Tuning a minibinder against a streptococcal regulatory protein

The target is the Msm operon regulatory protein from Streptococcus, or possibly one domain of it. The binding site is a patch of beta strands and neighbouring loops, offering both exposed backbone and nonpolar side chains.

Target sequence: MLVFSEYQTGTIDLALSFYGYEECTPNYSFGPAIRDTYVLHYISKGQGKFHYKGKIVDLKEGDFFLLKPEELTFYQADSKEPWAYYWLGITGGKSPDYFALSQISDQSYLIQSETCHTQTTAKLISDIVRFAQITKSSELAQLHIMGQLHELMFHLGTIAPNQKKRIFHQPTNSILNAND

The starting minibinder, 94 residues long: MKAKITNVNKEAKLLIVEYTDEDGEEYSLEFAYDAETNTAKLLQSAPYAKAVMQALKDLGGDIEAGKEFEVPADDKEPIENYEDLEPIDLTEAN

Here is the predicted structure of the unmutated complex.
């Protein structure tokens, strides 16, 4: 029996809560629903509609969508070419900050384009799902997945940087430059 | 502009109305729907929300997927404090 103490200072920055893969039937829908975790989806085939803040966005193979905590979302597979997707339920105390490095945190989706190359990021998502499917949960397996999740956050921010975020590694928090 | 009830799920307590403005932009309003009382509670806002809700209320009666109705496109403003709205009563027209 593990006892939580008043010195419980460890928060896991990123953790995989749940995962999956689904080949949806025609018109399969989910929601409207609110979740308490981030759920990142990668569309591997087909197409569908994502309802976000009252707008309807067409998404297809190569695109991502993100369910955010406390936000209402609804999504539905196409009637003729229903999508297949991978999903990752992502938790941890740094997940809001790390998602915010990418445009996906604000707009809740990314569309594959000449300026948003999703293939490497998509492969990492599918690799995480595959690893979780074939590997029993253990401290070492969780450590490996946490590393993959940090890479995932880096890639999301790289392929679609959030223009509103400043680069935190700048030395502007010092007064070395008196003329700032 | 035209609106359409696209989803009614009495078990999930769900009602979705979709509409397209004159510029071709597609929107939806999503409601918590109580079929026993025939009431709908707005769950999130979108452009034209007041006009769409009023037109849905004026439609009233039996709520079924596939129903289309007209909405005046005069007021594009979303509803800012929609969480405070009472459910709309769809039992009778007007």
């Amino acid at each position: 029996m593990l006892v939580f103490s008043e010195y419980q200072t460890g928060t896991i920055d990123l953790a995989l809560s749940f995962y999956g893969y689904e080949e949806c039937t025609p018109n399969y829908s989910f929601g409207p629903a609110i979740r308490d975790t981030y759920v990142l989806h990668y569309i591997s085939k087909g197409q569908g509609k994502f309802h976000y803040k009252g707008k309807i966005v067409d998404l297809k193979e190569g695109d991502f969508f993100l369910l955010k905590p406390e936000e209402l979302t609804f999504y539905q597979a196409d009637s003729k070419e229903p999508w297949a997707y991978y999903w990752l339920g992502i938790t941890g105390g740094k997940s809001p900050d790390y998602f915010a490095l990418s445009q996906i945190s604000d707009q809740s989706y990314l569309i594959q384009s000449e300026t948003c190359h999703t293939q490497t990021t998509a492969k990492l998502i599918s690799d995480i799902v595959r690893f979780a499917q074939i590997t029993k949960s253990s401290e070492l397996a969780q450590l490996h997945i946490m590393g993959q999740l940090h890479e995932l956050m880096f890639h999301l921010g790289t392929i679609a940087p959030n223009q509103k975020k400043r680069i935190f590694h700048q030395p502007t928090n010092s007064i070395l430059n008196a003329n700032d | 502009m035209k609106a359409k009830i696209t989803n009614v799920n009495k078990e999930a307590k769900l009602l979705i109305v979709e509409y397209t403005d004159e510029d071709g932009e597609e929107y939806s309003l999503e409601f918590a729907y109580d079929a026993e009382t025939n009431t709908a509670k707005l769950l999130q806002s979108a452009p034209y929300a007041k006009a769409v809700m009023q037109a849905l209320k004026d439609l009233g009666g039996d709520i079924e997927a596939g129903k289309e109705f007209e909405v005046p496109a005069d007021d594009k403003e979303p509803i800012e404090n929609y969480e405070d709205l009472e459910p709309i009563d769809l039992t009778e027209a007007n």

The binder's third strand makes backbone hydrogen bonds with target G54 and I56, while its second strand rests against target P32, H51, I56 and F74. Nothing here is measured in a lab: every structure and outcome is a computed prediction. Each mutant is made from the best design so far and compared with it.

1. Here Y27S lowers predicted binding. Binder Y27, on the third strand, lies against target G54 and K55, and serine is probably too small to replace its ring. The mutant cannot be placed reliably on the target, so its contacts are unknown. Tyrosine stays.

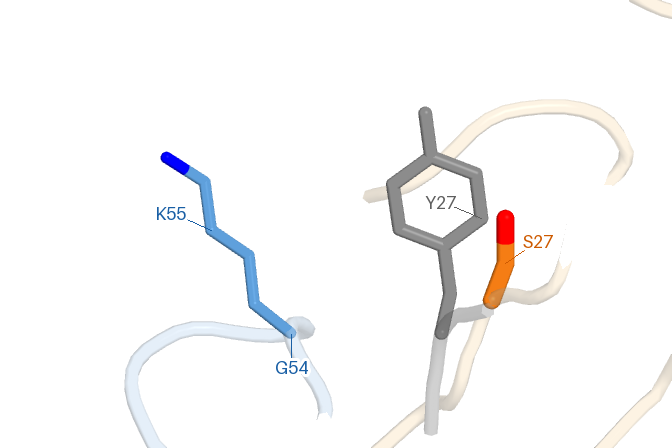
Y27S beside target G54 and K55, with the old side chain in gray, the new one in orange and target residues in blue. Here and below, any dashes link polar atoms that lie close in one sampled model; the discussion ignores those that don't recur across predictions.

2. For E18M+E30W, the predicted outcome is a loss of affinity. Binder E18, on the second strand, touches target H51 and I56, while binder E30, on the third, meets target P32. Greasier side chains might seem to suit such neighbours, but no dependable binding mode emerges. Neither edit can be blamed alone, and both are dropped.

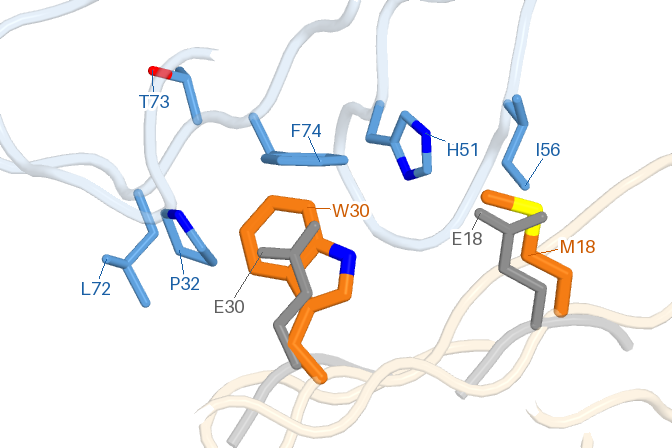
E18M+E30W with target P32, H51, I56, L72 and F74.

3. Predicted affinity for the N7Y mutant goes down. Binder N7 sits on the first strand, just brushing target F74 and Q76. A bulky ring may fit this rim poorly, though the mutant's placement is too uncertain to tell. Asparagine is retained.

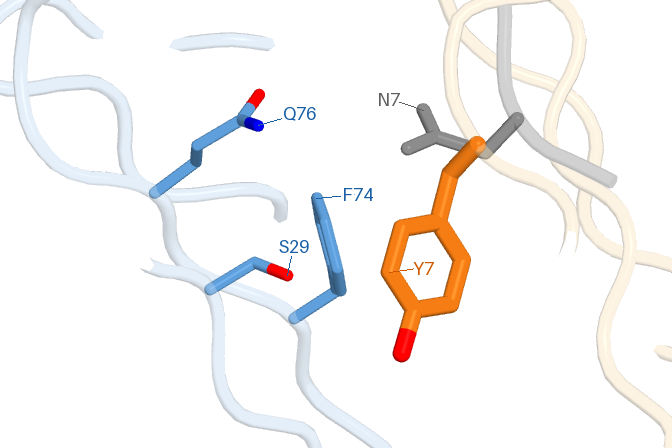
N7Y near target S29, F74 and Q76.

4. Introducing E26Q into the binder raises its predicted affinity. This third-strand residue keeps its backbone hydrogen bond and packing with target I56, and adds a hydrogen bond to target D58. A neutral amide can donate to aspartate where a glutamate would be repelled, which plausibly explains the gain. Binder Q44 also shifts from target L72 to K53. E26Q is carried forward.

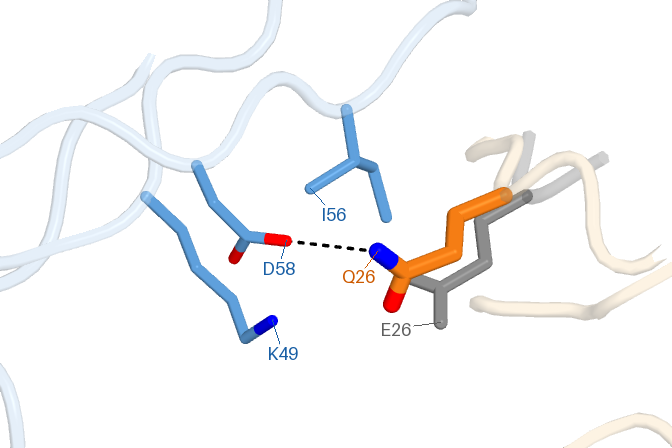
E26Q with target K49, I56 and D58.

5. The A12R mutant far outperforms the best design so far in predicted binding. Alanine in this binder loop has no lasting contact with the target, whereas arginine hydrogen bonds to target S29 and the backbone of G31. Its reach and donor groups seem to supply a new anchor. Binder L14 also gains contact with target F74, and binder L43 with target P32, although a salt bridge from binder E25 to target K55 is lost. A12R joins E26Q.

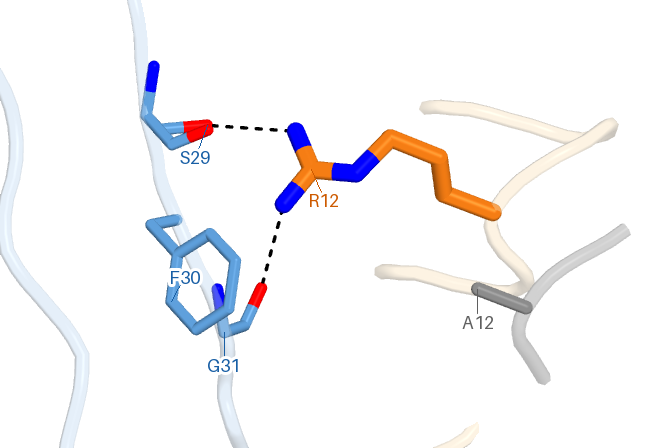
A12R beside target S29, F30 and G31.

6. Here Q44Y sharply lowers predicted binding. Glutamine in this binder loop leans on target K53. A rigid aromatic ring may be harder to accommodate than a flexible amide, but there is no trustworthy model of the complex to check that against. The edit is discarded.

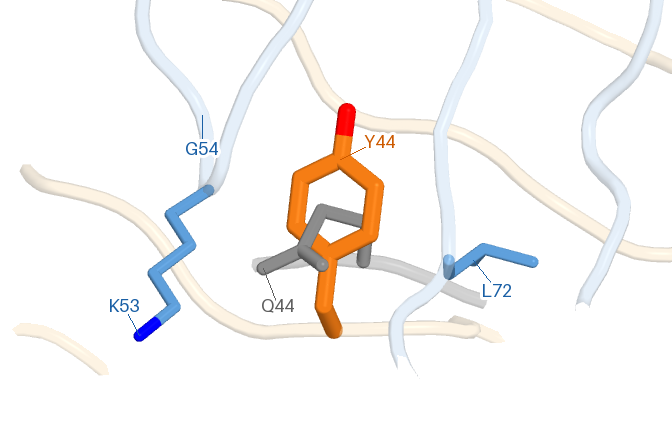
Q44Y with target K53, G54 and L72.

7. For Y27H, the prediction is a large loss of affinity. Binder Y27 now rests on target K55, while histidine only grazes target G54, K55 and I56. Together with the serine result, this suggests that the position needs tyrosine's size and shape, and that a smaller ring is not enough. Tyrosine remains.

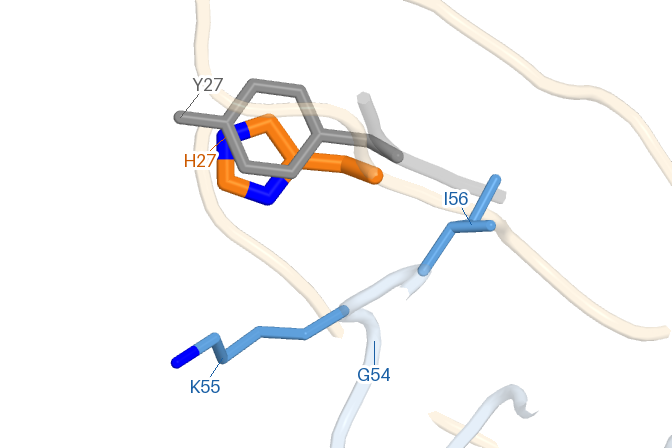
Y27H next to target G54, K55 and I56.

8. Predicted affinity for the Y27K+K76F mutant goes down steeply. The first edit replaces the ring lying on target K55 with a like charge, which could repel it. The second changes a binder loop residue that has no persistent target contact. The mutant's position on the target is unresolved and the two effects cannot be separated. Neither edit is kept.

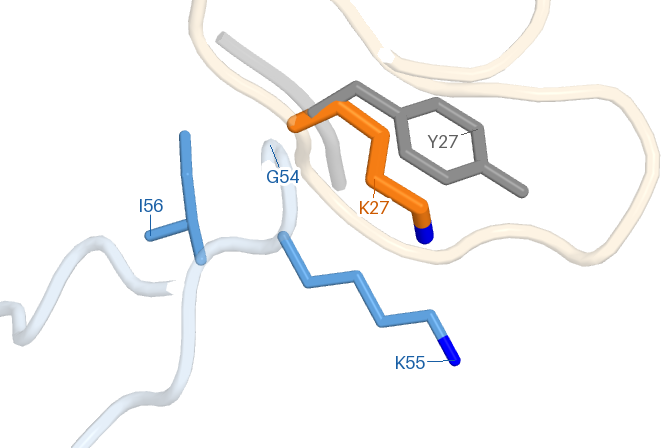
Y27K, overlaid on the earlier design's pose, with target G54, K55 and I56.

9. Introducing E30K greatly lowers the binder's predicted affinity. Glutamate touches target P32, and lysine extends that to target H51 and F74. Binder Q44 also gains contacts with target G54 and L72. However, the hydrogen bonds from binder N7 to target Q76 and from binder R12 to target S29 disappear, along with the packing of binder L14 on target F74. The extra contact seems to come at the expense of more useful interactions, so glutamate stays.

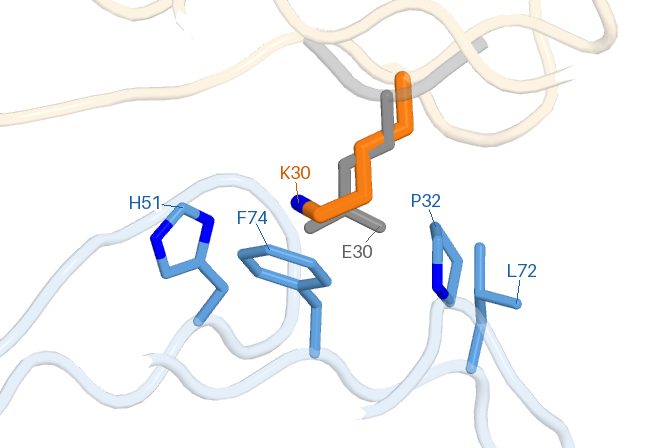
E30K among target P32, H51, L72 and F74.

10. The Y27M+S28L mutant falls far short of the best design so far in predicted binding. Binder S28 hydrogen bonds to target H51, pairs its backbone with target G54 and touches target I56. Leucine has no hydroxyl to offer the histidine, and methionine removes the ring from target K55. Either change could be responsible, and the new contacts cannot be modelled with confidence. Both are set aside.

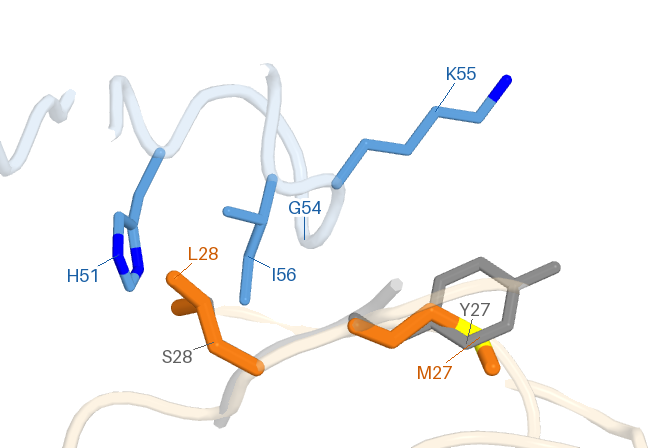
Y27M+S28L, overlaid on the earlier design's pose, with target H51, G54, K55 and I56.

11. Here S45A strongly lowers predicted binding. Serine and alanine in this binder loop both merely skim target K53 and G54, so direct contacts do not explain the result. Elsewhere, binder L14, L43 and Q44 lose their packing on target F74, P32 and K53 respectively, while binder Y27 gains target G54 and binder E30 bonds to target H51. The hydroxyl may help hold the loop in shape. Serine is retained.

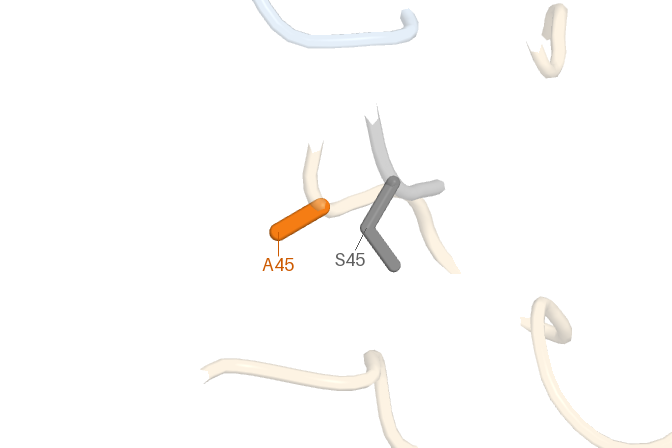
S45A on the binder, with no target residue close enough to be drawn.

12. For R12G, the predicted outcome is a large loss of affinity. Glycine gives up the hydrogen bonds to target S29 and G31. The contacts that arrived with arginine, binder L14 on target F74 and binder L43 on target P32, go too. This supports the idea that arginine helps seat the surrounding interface, and it stays.

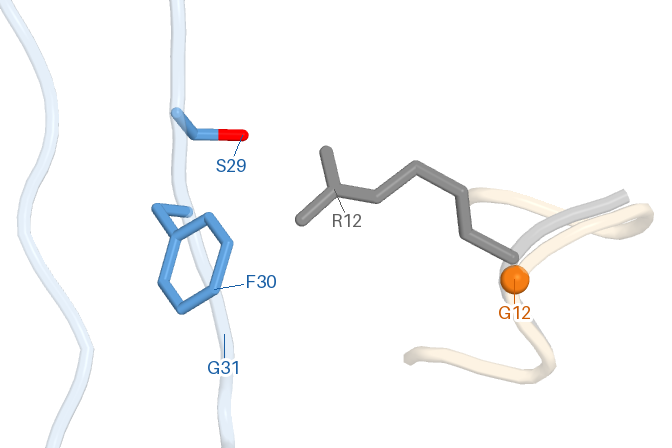
R12G beside target S29, F30 and G31.

13. Predicted affinity for the Q44G mutant drops a long way. Glutamine's contact with target K53 gives way to a faint touch on target L72. Binder L14 loses target F74, although binder E30 gains a hydrogen bond to target H51. Since tyrosine also fares badly here, the loop may need a medium-sized, flexible side chain. Glutamine remains.

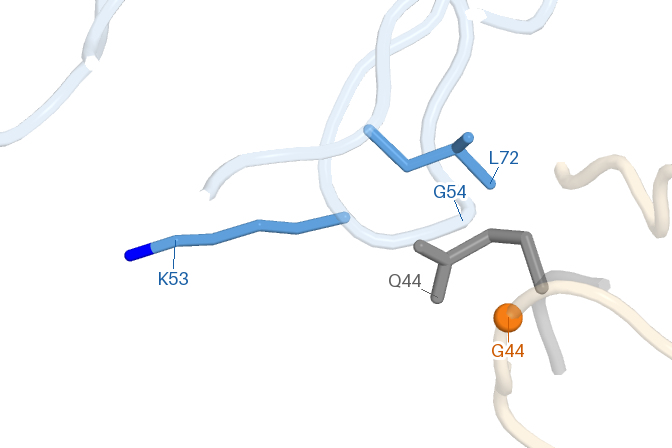
Q44G with target K53, G54 and L72.

14. Introducing Q26L into the binder greatly lowers its predicted affinity. In the best design so far, glutamine hydrogen bonds to both target K49 and D58. Leucine preserves the backbone bond and packing with target I56 but loses those polar links, and binder L14 slips off target F74. An amide that both accepts and donates appears to suit this charged pair better than leucine or the original glutamate. Glutamine stays.

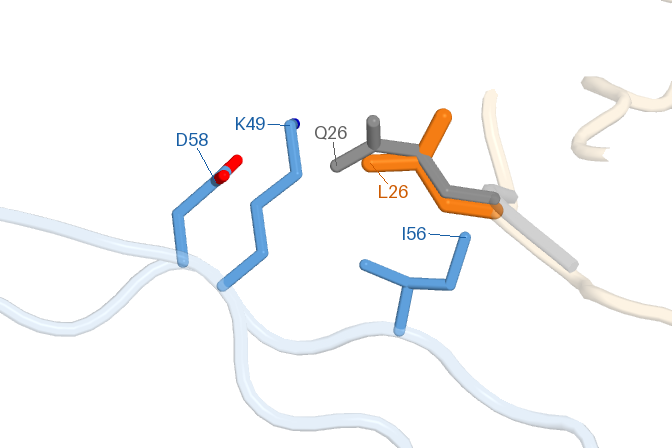
Q26L with target K49, I56 and D58.

15. The L14F+I16V mutant outperforms the best design so far in predicted binding. Both second-strand residues begin in contact with target P32 and F74. Phenylalanine keeps both partners, while valine touches only F74. Binder E30 gains a hydrogen bond to target H51, and binder Q44 adds contact with target L72. Aromatic rings often sit well on proline, and the smaller valine may make room, but neither edit is tested alone. Both are kept.

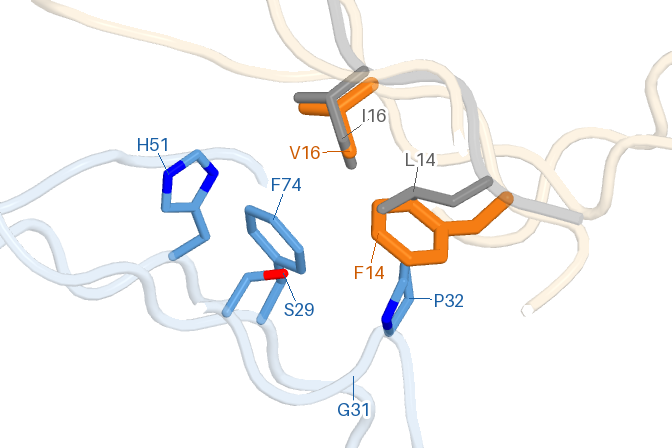
L14F+I16V with target S29, G31, P32, H51 and F74.

The best design overall is A12R+L14F+I16V+E26Q. Its predicted binding is far better than that of the starting design, and its interface is modelled with confidence.

Final sequence: MKAKITNVNKERKFLVVEYTDEDGEQYSLEFAYDAETNTAKLLQSAPYAKAVMQALKDLGGDIEAGKEFEVPADDKEPIENYEDLEPIDLTEAN

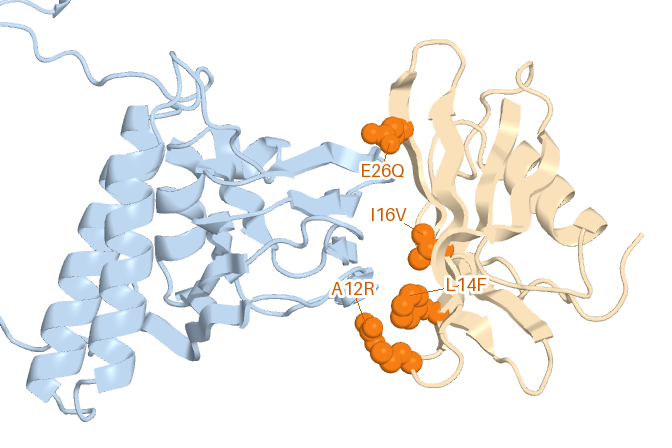
The whole final complex, with the target in pale blue, the binder in pale orange and side chains that differ from the start as orange spheres.

Against this target, the predictions favor a binder strand that pairs with the backbone of target G54 and I56. Along it, they prefer glutamine at binder position 26 to bridge target K49 and D58, and tyrosine at 27 to lie on target K55. Binder S28 and E30 offer hydrogen bonds to target H51, with binder E18 packed alongside, though S28 and E18 are changed only in paired edits.

Beyond that strand, the predictions favor arginine at binder position 12 to reach target S29 and G31, and a nonpolar pair, binder F14 and V16, over the patch formed by target P32 and F74. At the edges, they favor keeping binder N7 by target Q76, binder Q44 against target K53 and L72, and binder S45 despite its scant contact. The changes they disfavor are replacing the tyrosine at binder position 27, an acid or leucine at 26, lysine at 30, tyrosine at 7 or 44, and trimming the loop side chains at 12, 44 or 45.